# A nanobody against phosphoheptose isomerase, variant by variant

Our starting design was a nanobody that the modelling could not place with confidence on its target, bacterial phosphoheptose isomerase. Every structure here was computed, so take each change in binding as a prediction rather than a measurement.

The target: MAIREHQETVATLYEPGLLNAIAAAARLITTTISGGKKILVFGNGGSASDAQHIAAEFTGRYVKERKGLPAIALTTDTSALTAISSDYGFSRVFARQVEALSQPGDLVIGISTSGNSENVLRGLEMAKNIQCHTLGFSGNGGGKMAGLADVLLNVNCRTTARIQEMHILLGHILCSAVDRLY

The starting nanobody: EVQLVESGGGVVQPGGSLRLSCAASGFTFSNYVMYWYRQAAGIERELIASITNNGDPYYVDSVKGRFTISRDNSENTMYLQMNSLRAEDTGLYYCAAHLSLGGNVIRVENIYWGQGTLVTVSS

Predicted complex (target, then binder):
Amino acid sequence: MAIREHQETVATLYEPGLLNAIAAAARLITTTISGGKKILVFGNGGSASDAQHIAAEFTGRYVKERKGLPAIALTTDTSALTAISSDYGFSRVFARQVEALSQPGDLVIGISTSGNSENVLRGLEMAKNIQCHTLGFSGNGGGKMAGLADVLLNVNCRTTARIQEMHILLGHILCSAVDRLY
Amino acid sequence: EVQLVESGGGVVQPGGSLRLSCAASGFTFSNYVMYWYRQAAGIERELIASITNNGDPYYVDSVKGRFTISRDNSENTMYLQMNSLRAEDTGLYYCAAHLSLGGNVIRVENIYWGQGTLVTVSS
């Protein structure tokens, strides 16, 4: 059932391709922070919650006491979300904020369990246009996000709930990598 | 040795069409996400289209609806069909390949570039 499926999905995180991508993602995040750059993160639905959860681990703290670190979830400002969606369409909701808030060398993180969420893809495209680095969290084989992410963490699973459980675990693994800087 | 060789570039009038090819060798083609980039004079390379190893395409807005990316894994070749060409499409077109292992992507140290093929759109 769900508990067994969760255990099986956790086991897939040990696949060599994903372990290597986790290491690459950890280097990317730690380089971003050490370089004085910031993190922007976004996703839809449960992945919107994951985005703000991950961002809070940096601006607040994860485990180790250390200074607040620069991260912004683009999923929390209801004025921006509604105004951008009304004026430019929901597909542009994250791209417009990336355009406004990012600078070259920032890290932009897109979260999409399918790898195909249009507004996430548009946000990552904008990030590349501004010369940000891109990191993706996906499942379902990576989807179209594989064409836009500099590093893509694909959970080898097709079940959205199991993928999202793994995404927050992966987010915390990356938070641990950053804590080691301090 | 890894090689990516673009072909099919040329001179064409606005509204015309061209088909670019990228022949790949020296790696397992089906494990790679494939890309087309464009570089106009005085501008950095820009991504215009990508296609995953499973055949899922992505297009930037400026070419969506006019360009079609495709791949033939049995021939180790990627294609770009460019229709309704405009003067701003003029540039050097590069193919690139990026390793995808089990749907995971790791940047830079696993990306290969071709030499480019020139496309000129002028009246």

Numbering runs sequentially along each chain, without an antibody scheme, and all mutations belong to the nanobody.

## 1. L101R, N104F, V105I

We begin in the third binding loop, CDR3, where Leu101, Asn104 and Val105 had no assignable partners. With L101R, N104F and V105I, predicted affinity fell. All three side chains grew, but the pose remained uncertain, so contacts offered no explanation.

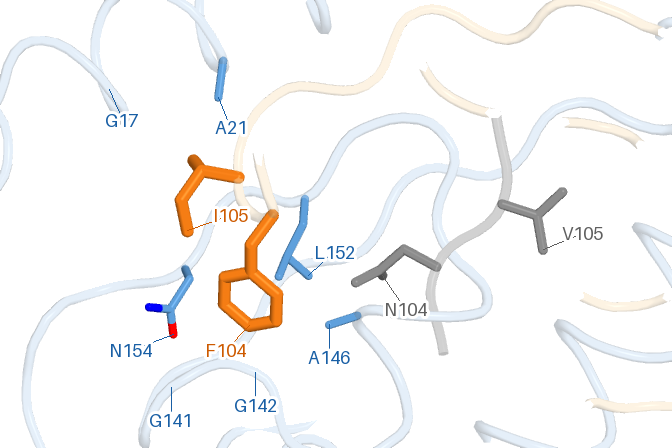
N104F and V105I, with the old binder laid onto the new pose, old side chains gray, new ones orange, and target residues, including Gly17, Leu152 and Asn154, blue. Here and below, any dashes link polar atoms that lie close in one sampled model; the description keeps to bonds found in a majority of the models.

## 2. H98L, G103Q, R107H

Again from the start, H98L, G103Q and R107H changed three other CDR3 residues with unknown partners. Predicted affinity dropped, and there was no reliable pose to tell us why.

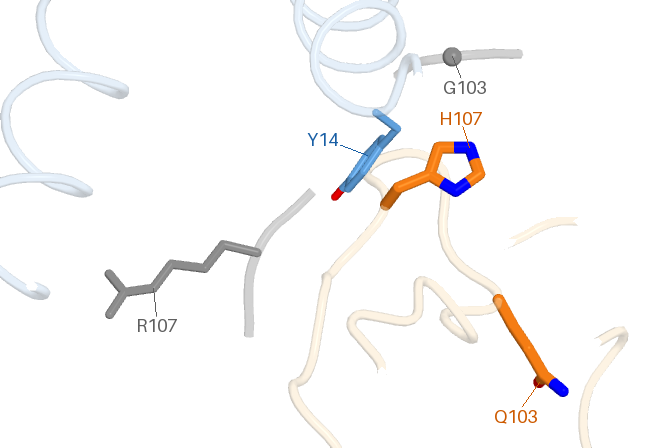
R107H and G103Q with target Tyr14, the old binder laid onto the new pose.

## 3. P57A, S100Q

P57A removed a CDR2 proline and S100Q lengthened a polar CDR3 side chain, neither with known contacts. Predicted affinity rose sharply, making this the best design so far and the parent of what followed.

The nanobody now had a definite pose, yet its Ala57 only grazed target Lys144, and its Gln100 only brushed target Gly141 and Ala146. Perhaps the gain came through loop shape, though neither mutation was tested alone.

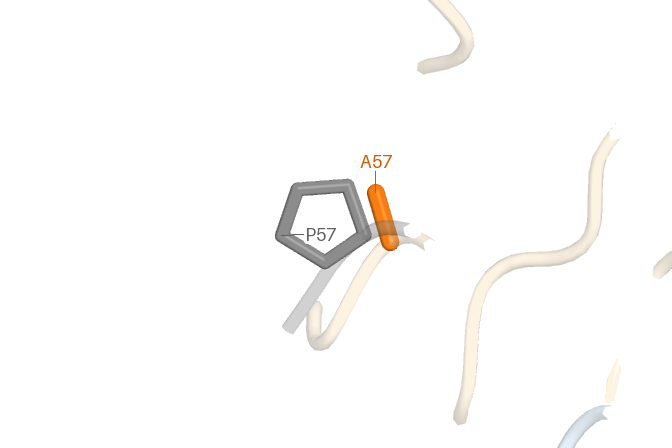
P57A, with no target residue near enough to draw.

## 4. Y35P, D56I, G103R

The nanobody's Tyr35 rested on target Gly147, its Asp56 lay against target Gly143 and Lys144, and its Gly103 skimmed the target around Gly141. Y35P, D56I and G103R sent predicted affinity steeply down. The pose became uncertain, perhaps because proline distorted the backbone or arginine crowded a close approach.

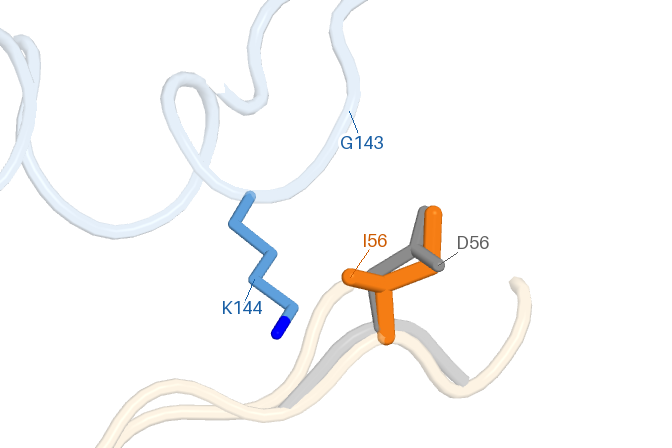
D56I, overlaid on the earlier pose, with target Gly143 and Lys144.

## 5. N104R, R107G

Now consider N104R with R107G. The nanobody's Asn104 nestled against target Gly17, Leu18 and Ala21 and hydrogen-bonded to the backbone of target Asn154. Its Arg107 bonded to target His133 and held target Asp150 by a salt bridge and a backbone hydrogen bond.

Predicted affinity fell sharply, and no clear pose remained. A long arginine may not have fitted where asparagine did, though the two mutations could not be separated.

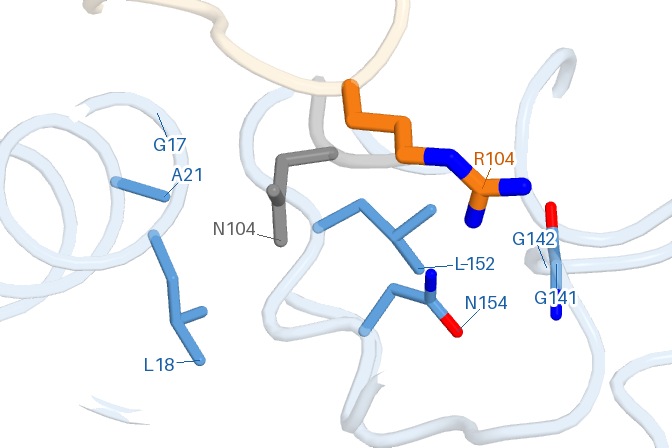
N104R with target Gly17, Leu18, Ala21 and Asn154.

## 6. N31I, H98N, N104I

N104I made position 104 nonpolar, H98N replaced a histidine lying against target Asp150, and N31I changed a residue with no steady partner. The result was a large fall in predicted affinity and an unsettled pose. Isoleucine's side chain cannot hydrogen-bond, which plausibly mattered at 104.

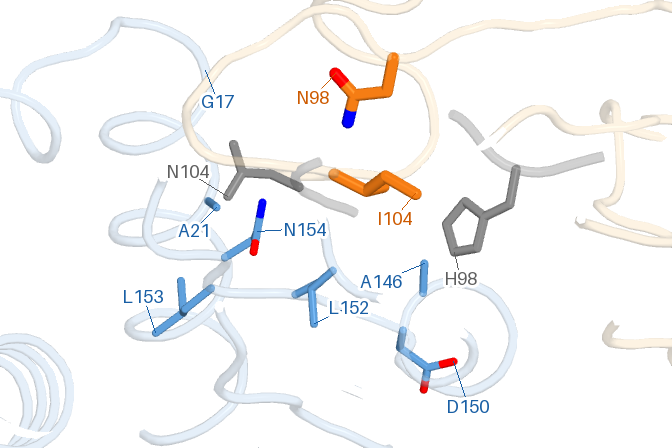
N104I and H98N with target Ala21, Asp150 and Asn154.

## 7. G102Q, V105S

G102Q and V105S altered two residues that bonded through their backbones: Gly102 to target Asn154, and Val105 to target Leu152. The valine also leaned on that leucine and target Ala146. Predicted affinity plunged, leaving no dependable pose. Losing glycine's flexibility or valine's preference for strands may have upset those bonds.

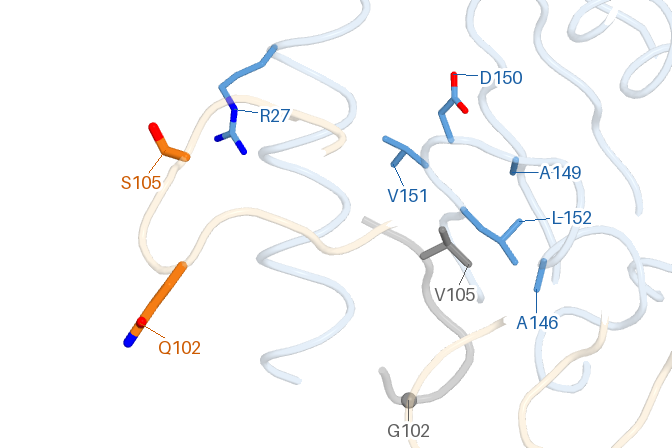
V105S and G102Q, overlaid on the earlier pose, with target Ala146 and Leu152.

## 8. V105W, R107N

What about V105W, enlarging the valine beside target Leu152, with R107N, shortening the arginine at target Asp150? Predicted affinity fell a long way. The nanobody could not be placed reliably, possibly because tryptophan was too bulky to let the backbones pair.

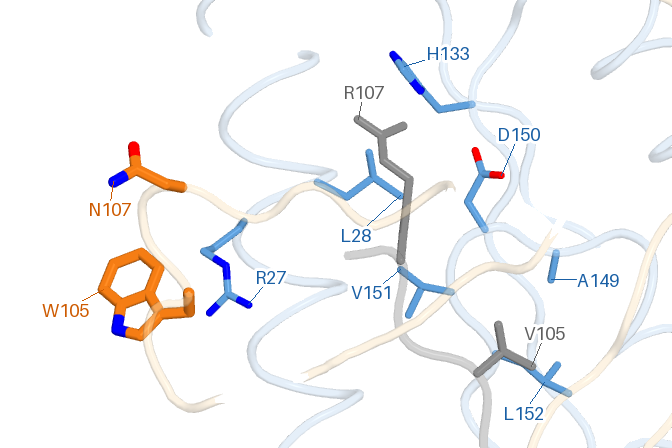
V105W and R107N, overlaid on the earlier pose, with target His133, Asp150 and Leu152.

## 9. Y58I, N104V

The nanobody's Tyr58 lay across target Leu121, Arg122, Glu125 and Leu148, all in helices, and hydrogen-bonded to the two charged ones. Y58I replaced it, while N104V replaced the asparagine bonded to target Asn154. Predicted affinity dropped steeply, and the pose became unclear. Both substitutes lacked polar side-chain groups, so either may have cost useful bonds.

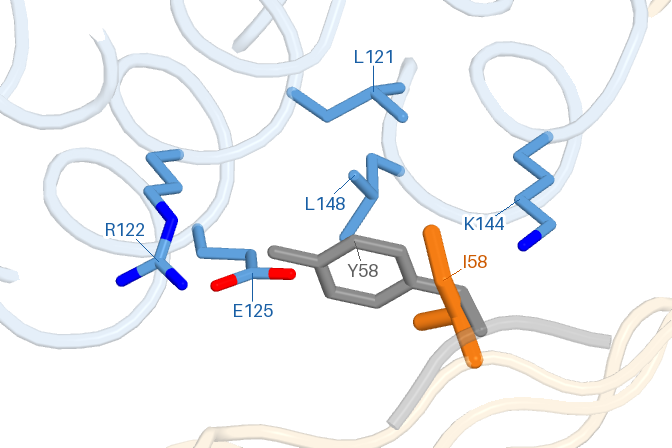
Y58I with target Leu121, Arg122, Glu125 and Leu148.

## 10. D56Y, I106M

D56Y put a ring in place of the aspartate beside target Lys144, and I106M changed the isoleucine resting on target Asn20 and Ala21. A large loss of predicted affinity followed, with no trustworthy pose. A small acid may have suited the neighbouring lysine better, or flexible methionine may have packed less well.

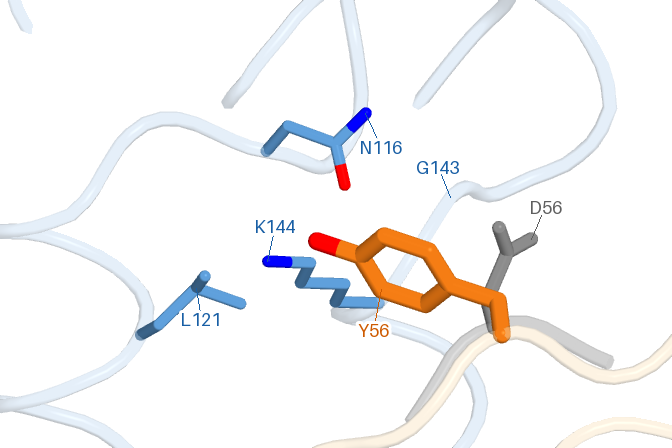
D56Y, overlaid on the earlier pose, with target Gly143 and Lys144.

## 11. Y58N, G103N

Y58N shrank the tyrosine lying on the target's helices, and G103N added a side chain near target Gly141. Predicted affinity fell heavily, and the placement turned uncertain. Asparagine was perhaps too short at 58, too large at 103, or both.

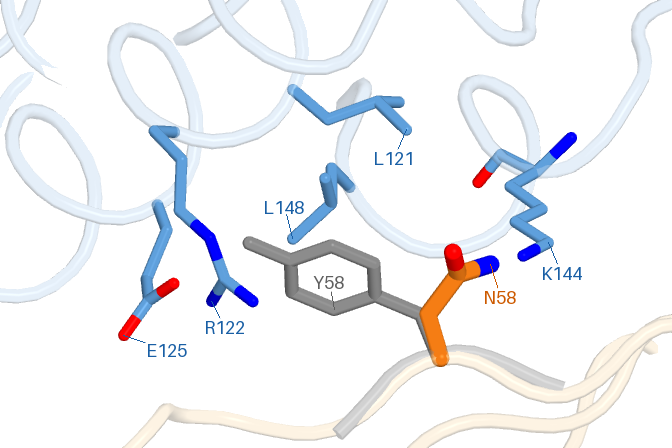
Y58N, overlaid on the earlier pose, with target Arg122, Glu125 and Leu148.

## 12. D56L, V105Y

D56L removed the charge next to target Lys144, while V105Y enlarged the valine touching target Ala146 and Leu152. Down went predicted affinity, by a wide margin. With no firm pose, we can only suspect lost charge pairing or crowding at the target's strand.

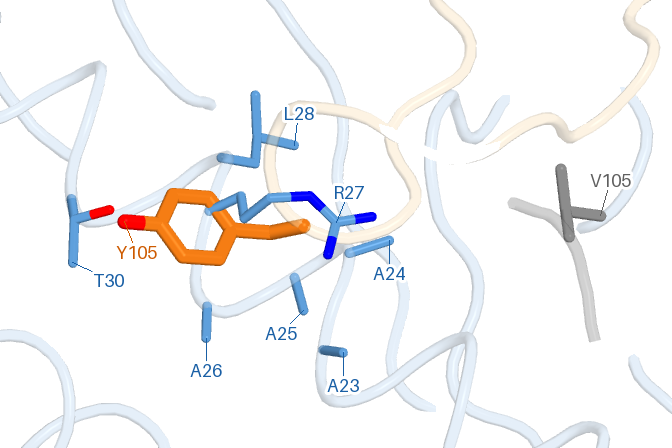
V105Y, overlaid on the earlier pose, with target Ala24, Arg27 and Leu28.

## 13. N31I, N104F

N31I changed the asparagine without steady contacts, and N104F the one tucked against target Gly17, Leu18 and Ala21. Predicted affinity sank sharply, and the pose was unresolved. Since only Asn104 had held the target, replacing it with a bulky nonpolar ring was the likelier cause.

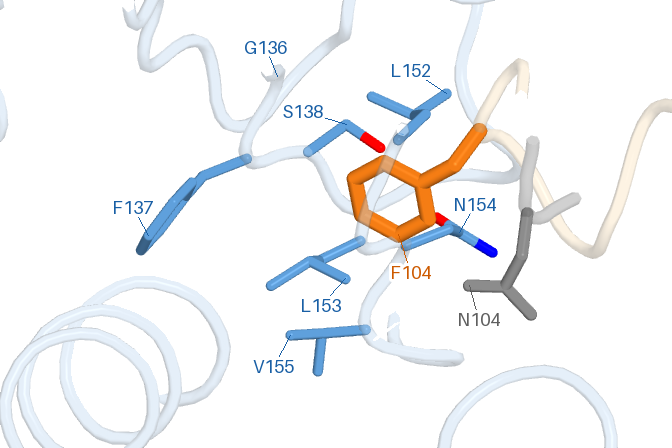
N104F, overlaid on the earlier pose, with target Phe137, Leu152 and Asn154.

## 14. Y58W, G102A, N104W

Y58W enlarged the ring on the target's helices, while G102A and N104W changed both residues bonded to target Asn154. This variant fell far in predicted affinity and had no settled pose. Extra bulk or lost hydrogen bonds could have been responsible.

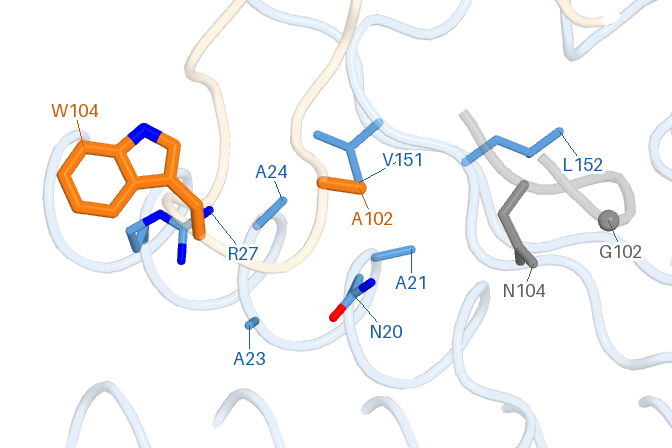
N104W and G102A, overlaid on the earlier pose, with target Ala21, Ala24 and Leu152.

## 15. Y59F, R107P

Y59F took the hydroxyl from a tyrosine whose backbone bonded to target Arg122, and R107P replaced the arginine holding target His133 and Asp150. Predicted affinity rose greatly, and this became the best design so far.

The nanobody's Pro107 sat against target Ala24 and Val151. Its Phe59 only brushed target Arg122, against which its Tyr58 no longer packed. Proline's nonpolar contacts may have compensated for the lost polar ones, but neither mutation could be credited alone.

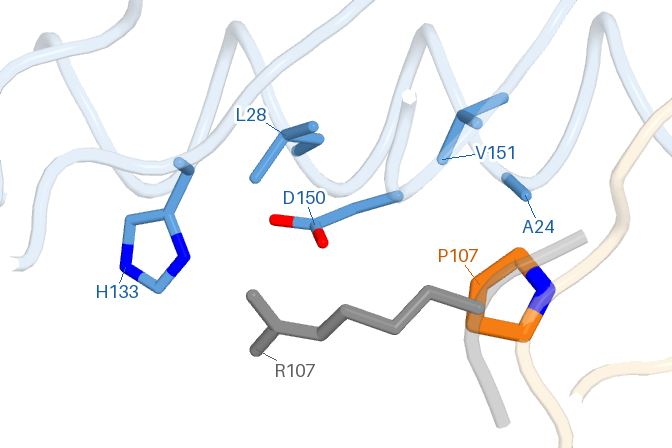
R107P with target Ala24, His133, Asp150 and Val151.

## 16. Q100V, N104I, I106S

On that new background, Q100V changed a glutamine grazing target Gly141, N104I the asparagine bonded to target Asn154, and I106S the isoleucine against target Gly17, Asn20 and Ala21. Predicted affinity tumbled, and the pose was no longer dependable. Losing a hydrogen bond at 104 or nonpolar packing at 106 could account for that.

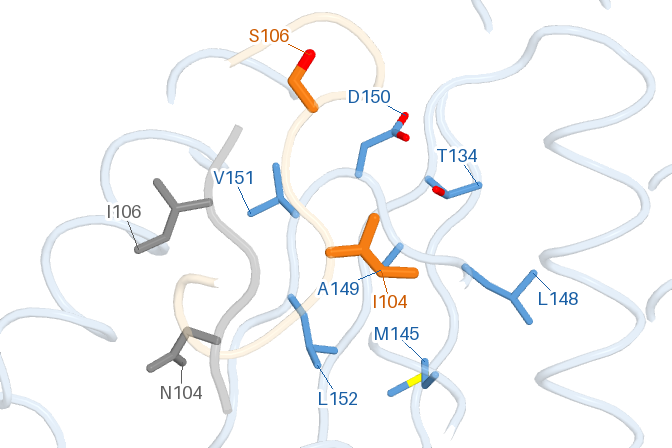
N104I and I106S, overlaid on the earlier pose, with target Asp150, Val151 and Leu152.

## 17. N53T, H98T, P107R

N53T changed a residue without steady contacts, H98T the histidine against target Asp150, and P107R the proline on target Ala24 and Val151. Predicted affinity rose, and all three were carried into the best design so far.

Neither threonine made steady contact. The nanobody's Arg107 regained its salt bridge and backbone bond with target Asp150 and bonded to the backbone of target Leu148, though it approached the like charge of target Lys128. Elsewhere, the nanobody's Lys64 formed a salt bridge with target Glu118, its Gln100 bonded to the backbone of target Gly141, and its Ile106 reached target Ala24. Because arginine's removal had also accompanied a gain, this wider settling may have mattered more than arginine itself.

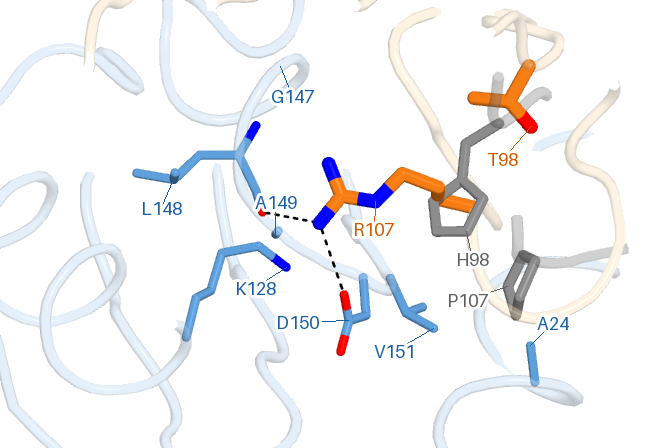
P107R and H98T with target Lys128, Leu148 and Asp150.

## 18. R107N, E109W

R107N and E109W replaced the residues salt-bridged to target Asp150 and Arg27, respectively. Predicted affinity held about level, so neither mutation was kept.

The nanobody's Asn107 retained the backbone bond and packing with target Asp150, its Trp109 lay on target Ala24 and Arg27, and its Asn104 stopped packing against target Asn154. Tryptophan's contacts may have offset the losses, or the salt bridges may have contributed little.

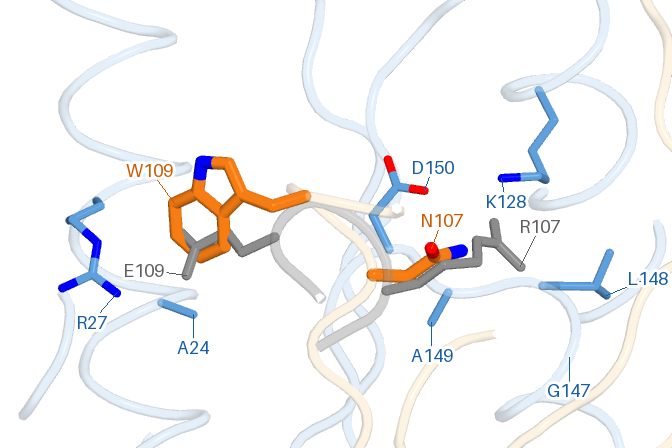
R107N and E109W with target Ala24, Arg27 and Asp150.

## What this target wants from a binder

The best design overall was variant 17, far above the start in predicted affinity. It carried N53T, P57A, Y59F, H98T and S100Q.

Its sequence: EVQLVESGGGVVQPGGSLRLSCAASGFTFSNYVMYWYRQAAGIERELIASITTNGDAYFVDSVKGRFTISRDNSENTMYLQMNSLRAEDTGLYYCAATLQLGGNVIRVENIYWGQGTLVTVSS

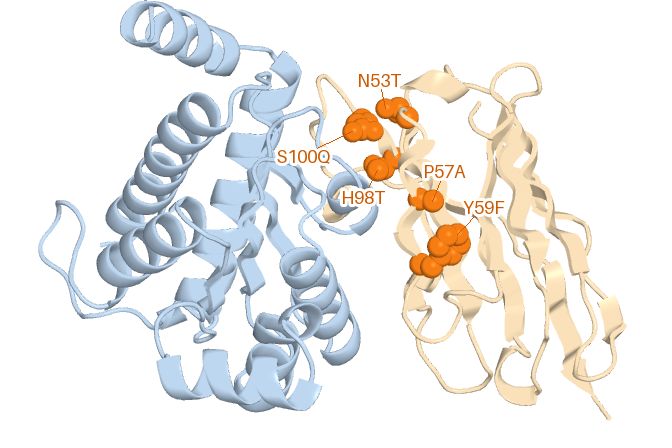
The final complex, target pale blue and nanobody pale orange, with side chains that differ from the start as orange spheres.

So what should you take away? The predictions favored a CDR3 that paired its backbone with target Leu152 and Asp150, through positions 105 and 107. In that loop they favored glycines at 102 and 103, a hydrogen-bonding asparagine at 104, a compact valine at 105, and isoleucine at 106 against the target's helix. Position 107 was more forgiving, accepting arginine, proline or asparagine in suitable company.

In CDR2, they favored a small acid at 56 beside target Lys144, and tyrosine at 58 to combine packing with bonds to target Arg122 and Glu125. The nanobody's Ala57 and Gln100 were favored as a pair.

The variants to avoid, by these predictions, replaced Asp56, Tyr58 or Asn104, or added bulk across 102 to 105. Since mutations always came in groups, each of those preferences remains an inference.